Designing a nanobody against a Dactylosporangium sensor histidine kinase

The chemical problem here is how to grip a largely polar protein surface made mostly of β-strands. Serines, threonines and charged side chains surround a few hydrophobic patches, so a binder has to cover those patches while accommodating polar groups that would otherwise be content in water. The target is a sensor histidine kinase from Dactylosporangium, possibly just one domain of it. All structures and outcomes below are computed, with none measured.

Target sequence: MSALKTLARRSPAPVTVSPGPKRRLPDCVEVAAYYVVSEALTNAAKYAQASAVDVNVDITVDRATGREVLVVSVRDDGVGGADPALGSGLVGLTDRVEALGGHLRLSSPAGRGTSLFATLPTDVDCQRLHAASQRSDA

Starting nanobody: QVQLVESGGGLVQPGGRLRLSCAASGFTSIILMEQWYRQSPGTERELVAAINLSFNTTDYGDSVKGRFTISRDNAKTTVYLEMNSLKPEDTATYYCSAFTIRPDYWGRGTQVTVSS

Predicted structure:
Amino acid sequence: MSALKTLARRSPAPVTVSPGPKRRLPDCVEVAAYYVVSEALTNAAKYAQASAVDVNVDITVDRATGREVLVVSVRDDGVGGADPALGSGLVGLTDRVEALGGHLRLSSPAGRGTSLFATLPTDVDCQRLHAASQRSDA
Amino acid sequence: QVQLVESGGGLVQPGGRLRLSCAASGFTSIILMEQWYRQSPGTERELVAAINLSFNTTDYGDSVKGRFTISRDNAKTTVYLEMNSLKPEDTATYYCSAFTIRPDYWGRGTQVTVSS
């Protein structure tokens, strides 16, 4: 949470960050959440012409799977019209979120601002995931 | 299974009002936004109203702002669209939608016709 507040303070647009979860999550989940917010704030600053950005991070249960997930939500009031197929930053972010078993969703109607949502399972084994990534790089 | 069923459409005179309902049922994953869209023949669907559930904020298409209101019931099983000061250009099929973590769900639509 403190890293997200620091990130918000450095943004050129006003950013509101809701109180986050009270407990720690696996390191890779917390890092991914940070990247989601960082990329969303960068996009809002560079492309959205937004006057405000809101950030919410909360834990809930996905009733379809019975799994606990972290939901990272970022909304701006900018120009909208973002297309995930065209943005290389959003493609890379989707890959990172999906590698943890999560999902990235975007709603960006033209003229309506942008809402970015990431879901991340809270039970990720970061040591196993890290080891697999290092082997594939060899 | 998730079902979204719209109701409350009909024929109304200009300046009239209607209240659309969207009843949700079945097992579903996390709903991120609840939305109303509309479509006239030969056009693409356009966003009418939305609730972002993470922030409990509403948004409206420019042509309906100030005239339409989106809301939910206390049980969070029904989404409403209150439509006031209706105009002939509001004539369309109205669809409710649930924007979830995966996939999106759509209702079958309800017709609204505004005619003298």

Numbering runs sequentially along each chain, without an antibody scheme. Every edit is in the binder, and each variant is compared with the parent, meaning the best design so far.

The first variant is Phe55→Trp in CDR2, where the phenyl ring lies against target Asp54, Val55, Asn56, Ser73, Val74 and Arg75. It comes out far behind in the prediction and yields no reliable docked structure. The larger indole may not fit a spot that phenylalanine already fills.

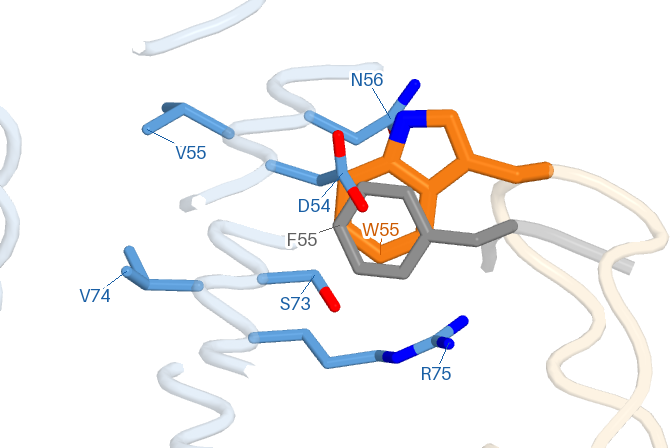
Phe55→Trp by target Asp54, Asn56, Ser73 and Arg75, with the old side chain gray, the new one orange and target residues blue. In every panel, a dashed line is a polar contact in that particular model; the text goes by what most predictions agree on, which may be fewer bonds.

Pro103→Glu changes a CDR3 residue that only grazes target Arg105. The modelled interface improves, and this becomes the parent. Glu103 hardly touches that arginine either, but neighbouring binder Arg102 gains a salt bridge to target Asp62. Removing the proline may let the loop settle differently.

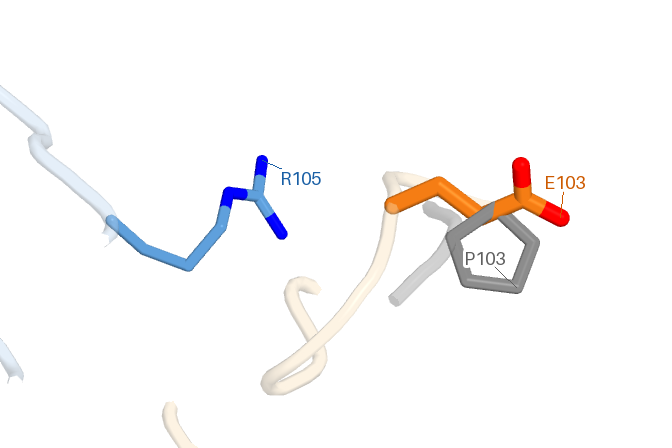
Pro103→Glu near target Arg105.

Next is Ile30→Val + Arg102→Asn. Ile30, in CDR1, rests on target Thr60 and Asp62, while Arg102 pairs with that aspartate and leans on target His103. The combination is expected to hurt badly. Val30 only brushes target Thr60 and Val69, and Asn102 hydrogen-bonds to His103 without replacing the salt bridge. Binder Ile101 gains packing, but the losses apparently outweigh it, and either edit could be responsible.

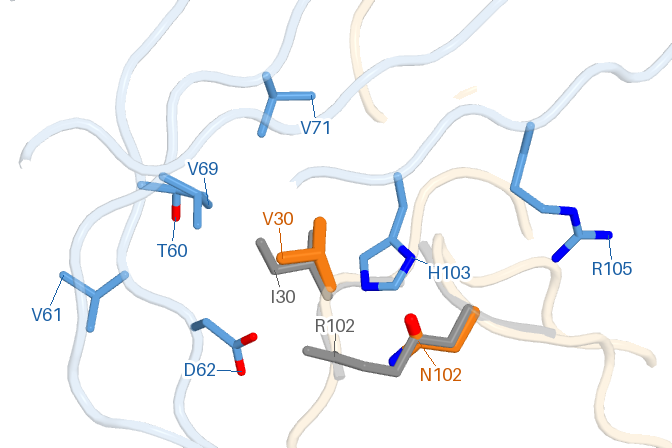
Ile30→Val + Arg102→Asn with target Thr60, Asp62, Val69 and His103.

Ser54→Arg replaces a CDR2 hydroxyl that hydrogen-bonds to target Ser73. The prediction is essentially unchanged, so the parent stays. The arginine lies against target Ser73 and Phe117 without finding an acidic partner, perhaps an even trade of a hydrogen bond for packing.

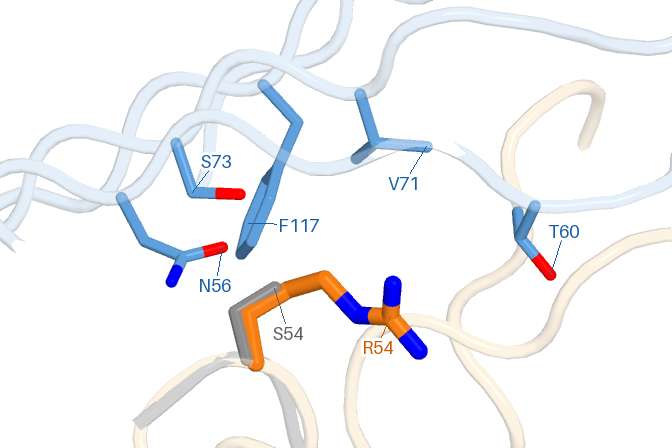
Ser54→Arg beside target Ser73 and Phe117.

Nearby in CDR2, Asn52→Tyr alters a residue that hydrogen-bonds to target Ser115 and touches Phe117. This variant finishes level with the parent and is not kept. Tyr52 rests on target Arg75, and binder Ser54 gains a backbone hydrogen bond to target Asn56, while binder Met33 loses its packing on Phe117. Gains and losses seem to cancel.

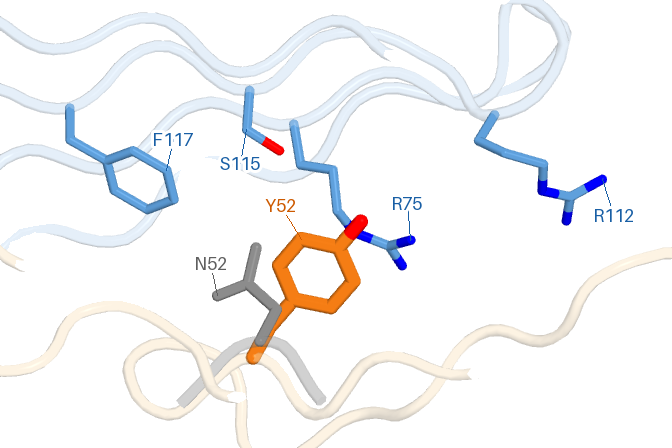
Asn52→Tyr among target Arg75, Ser115 and Phe117.

Thr57→Asp puts an acid at a CDR2 position that just reaches target Arg75. It is expected neither to help nor to hurt, and is set aside. A salt bridge to Arg75 does form, but binder Asn52 loses its contacts and Phe55 lets go of target Val74, which may offset the gain.

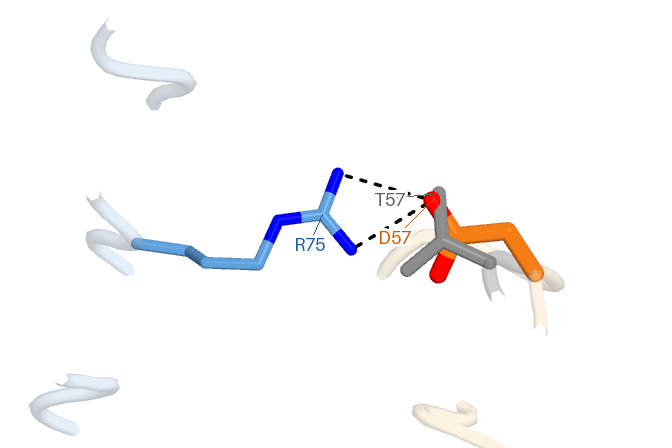
Thr57→Asp next to target Arg75.

Phe99→Gly removes a CDR3 ring that sits on target Arg105, Ser107 and Phe117. The variant is expected to be a much weaker binder, and no trustworthy pose emerges. Glycine probably leaves a gap over this patch and may also loosen the loop.

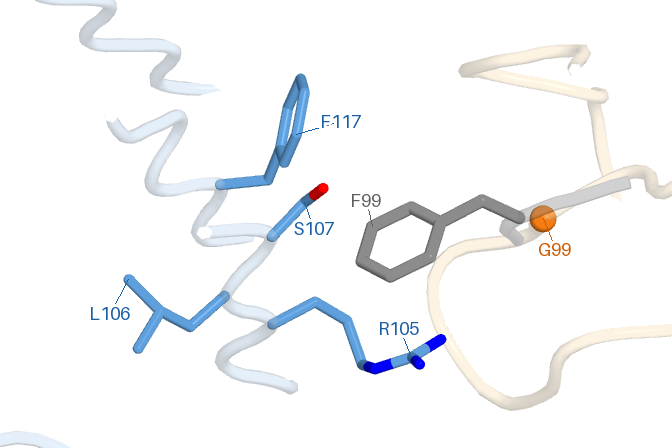
Phe99→Gly, laid onto the parent's pose, with target Arg105, Leu106, Ser107 and Phe117.

Ser54→Asp + Arg102→Gly changes the serine bonded to target Ser73 and the arginine contacting target Asp62 and His103. The modelled interface deteriorates sharply. Asp54 hydrogen-bonds to target Asn56 and Ser73, whereas Gly102 merely skims target Arg105. The lost salt bridge is a suspect, but so is the new acid on a strand surface that includes target Asp58.

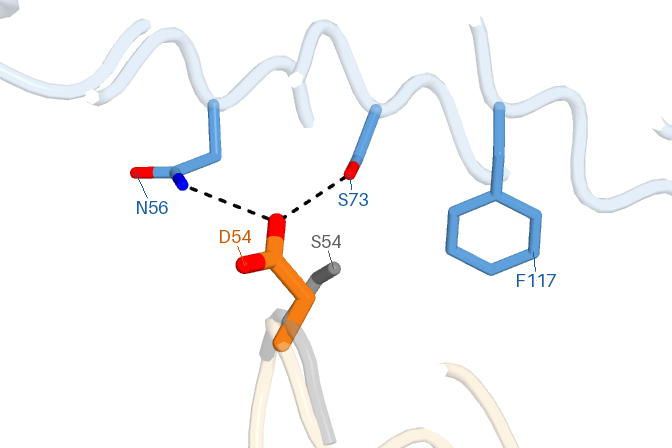
Ser54→Asp, one of the two edits, with target Asn56, Ser73 and Phe117.

Ile30→Pro returns to the CDR1 contact with target Thr60 and Asp62. It is expected to reduce affinity greatly. Proline touches the same two residues, and the only contact lost is between binder Asn52 and target Phe117, so the contacts explain little. Proline's constrained backbone may suit this loop poorly.

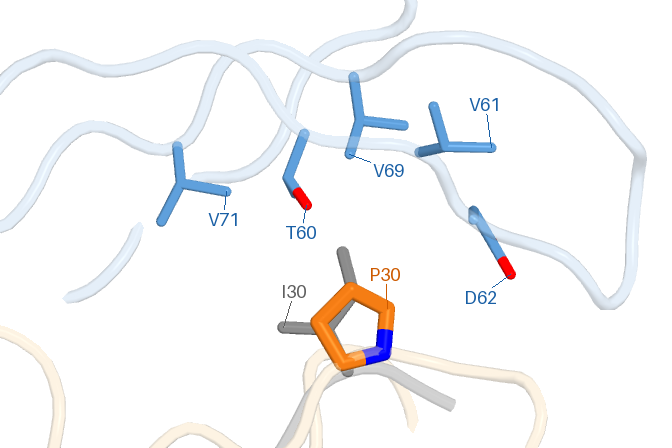
Ile30→Pro by target Thr60 and Asp62.

Asn52→Leu + Glu103→Pro replaces the asparagine contacting target Ser115 and Phe117 and restores the original proline, in place of a glutamate that grazes target Arg105. This pair falls far behind in the prediction, with no dependable complex. The reversal presumably costs something, but the starting design docked with Pro103, so leucine or the combination probably contributes too.

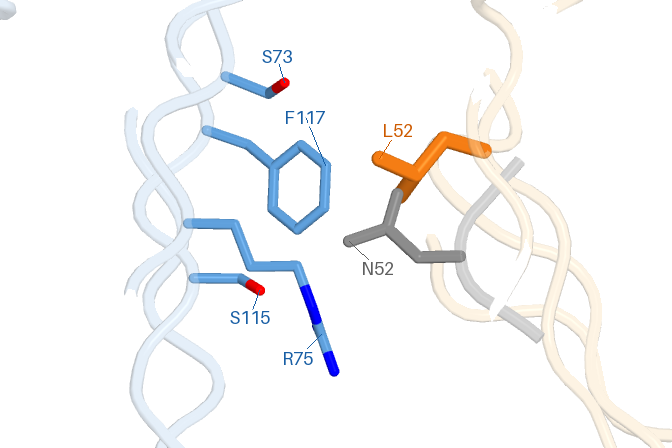
Asn52→Leu, one of the two edits, with target Ser73, Arg75, Ser115 and Phe117.

Asn52→Tyr + Ser54→Arg combines two earlier edits, giving up the hydrogen bonds to target Ser115 and Ser73. The pair is expected to enhance affinity, and both edits are carried forward. Tyr52 again lies on target Arg75, but Arg54 now forms a salt bridge with target Asp58, packs against Val71 and Ser73, and makes a backbone hydrogen bond to Asn56. Binder Phe55 and Ile101 add packing too. Since each edit was neutral alone, the tyrosine may shift CDR2 enough for the arginine to reach its partner.

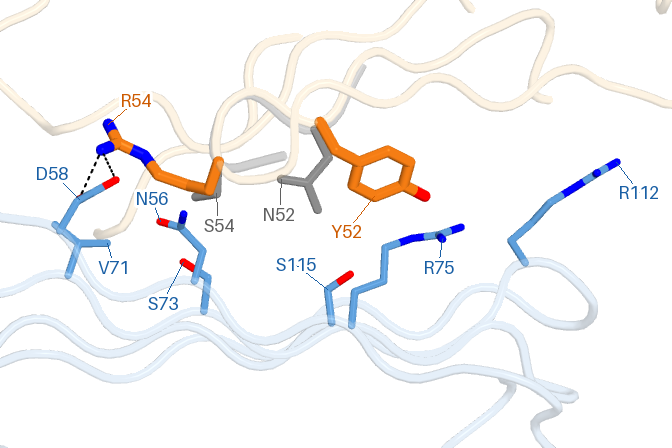
Asn52→Tyr + Ser54→Arg with target Asn56, Asp58, Val71, Ser73 and Arg75.

Met33→Phe edits a CDR1 residue that now makes only slight contact with target Ser107 and Phe117. The prediction hardly moves, and the parent stands. The ring does press on both residues, so extra contact alone is evidently not enough here.

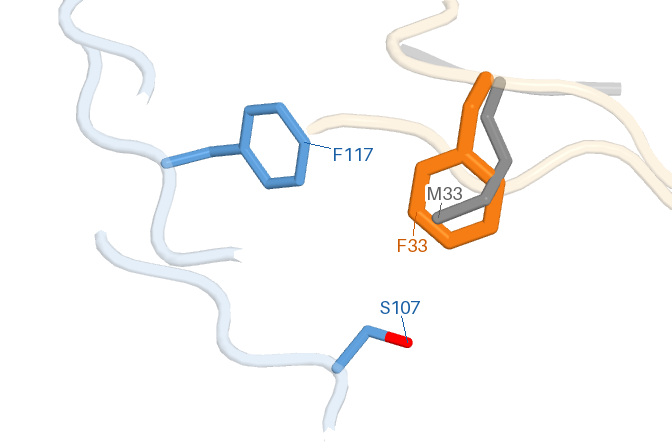
Met33→Phe facing target Ser107 and Phe117.

Met33→Ile offers a branched side chain in place of the same light contact. It comes out ahead in the prediction and becomes the parent. Ile33 packs against target Phe117 and binder Phe99 gains target Leu106, although binder Phe55 loses Phe117 and Ile101 loses target Arg105. A compact side chain may seat the neighbouring loops better than either flexible methionine or bulky phenylalanine.

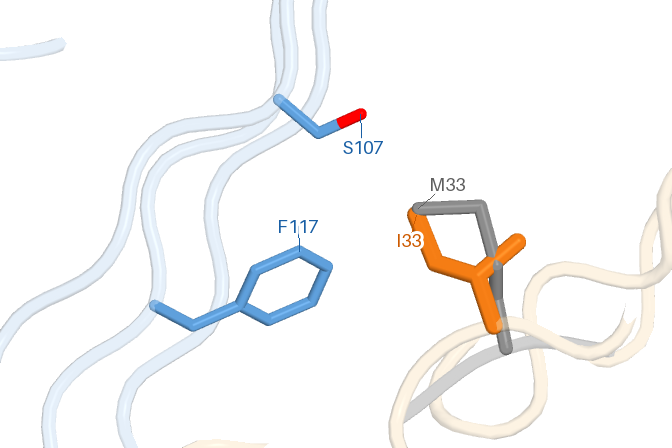
Met33→Ile facing target Ser107 and Phe117.

Phe55→Thr shrinks the ring spanning target Asp54 to Asn56 and Ser73 to Arg75. The variant is expected to be a weaker binder. Threonine scarcely reaches Asp54 and Asn56, and binder Phe99 slips off target Leu106. With tryptophan also disfavoured, the spot seems to suit something of phenylalanine's size and shape.

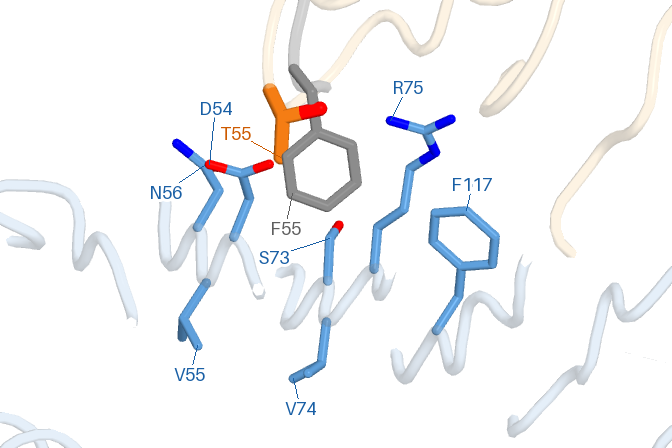
Phe55→Thr by target Asp54, Asn56, Ser73 and Arg75.

Asp104→Asn neutralizes a CDR3 residue that forms a salt bridge with target Arg105. Predicted binding stays about the same, and the aspartate is retained. Asparagine hydrogen-bonds to the same arginine, suggesting that a polar partner suffices.

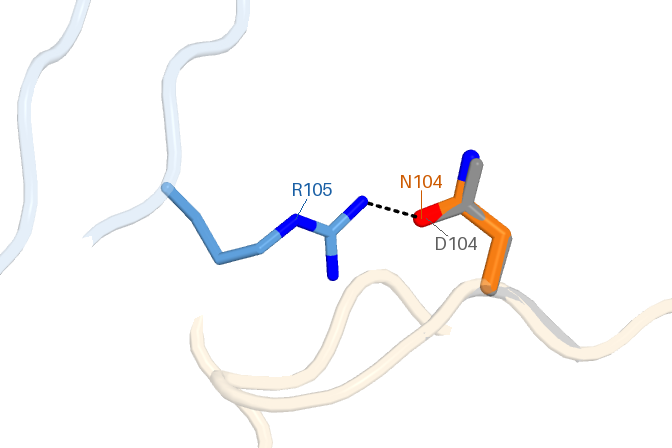
Asp104→Asn beside target Arg105.

Tyr52→Asn + Arg54→Gly removes the ring on target Arg75 and the arginine contacting target Asp58, Val71 and Ser73. The modelled interface deteriorates severely. Asn52 regains its hydrogen bond to target Ser115, and Gly54 makes a backbone one to target Asn56. However, the Asp58 salt bridge goes, as do those from binder Asp59 to target Arg75 and binder Asp62 to target Arg112. The disturbance seems to spread beyond the edited pair, and cannot be assigned to one of them.

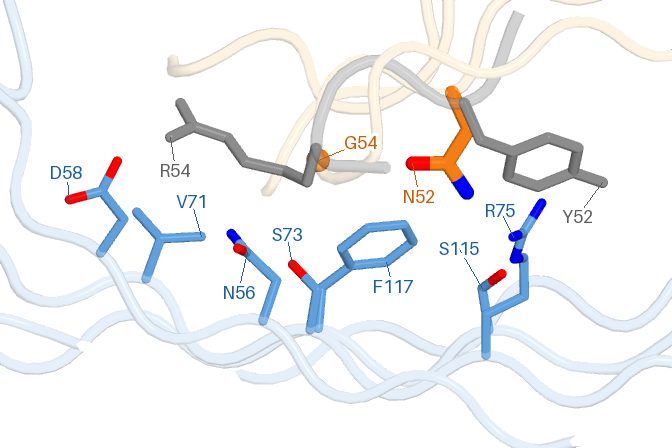
Tyr52→Asn + Arg54→Gly with target Asn56, Asp58, Arg75 and Ser115.

The best design overall carries Met33→Ile + Asn52→Tyr + Ser54→Arg + Pro103→Glu. It comes out far ahead of the starting nanobody in the prediction, with a confidently modelled interface.

Final nanobody: QVQLVESGGGLVQPGGRLRLSCAASGFTSIILIEQWYRQSPGTERELVAAIYLRFNTTDYGDSVKGRFTISRDNAKTTVYLEMNSLKPEDTATYYCSAFTIREDYWGRGTQVTVSS

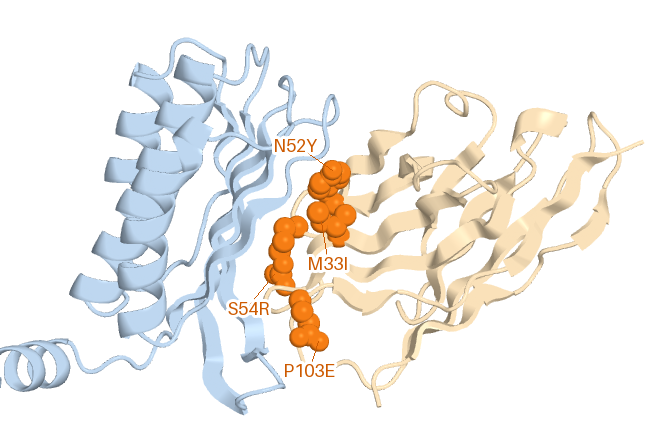
The final complex, with the target pale blue, the binder pale orange and side chains that differ from the start as orange spheres.

For this target, the predictions favor hydrophobic packing combined with well-placed charges. Binder Leu32, Ile33, Phe99 and Ile101 gather around target Phe117, with a compact branched residue preferred at binder position 33 and a substantial side chain needed at 99. Phe55 covers two adjacent strands, and Ile30 is the preferred contact for target Thr60 and Asp62. Binder Tyr52 and Arg54 are favored as a pair, with the ring on target Arg75 and the positive charge at target Asp58.

Elsewhere, the favored models match binder Arg102 with target Asp62, and binder Asp59 and Asp62 with target Arg112. Arg102 was only replaced alongside other edits, and those two acids were never varied, so their individual worth is uncertain. Binder position 104 accepts an acid or an amide opposite target Arg105, and glutamate is preferred to proline at 103. The predictions argue against proline at binder position 30, glycine at 99, tryptophan or threonine at 55, and assuming that an added salt bridge or a bigger side chain will help by itself.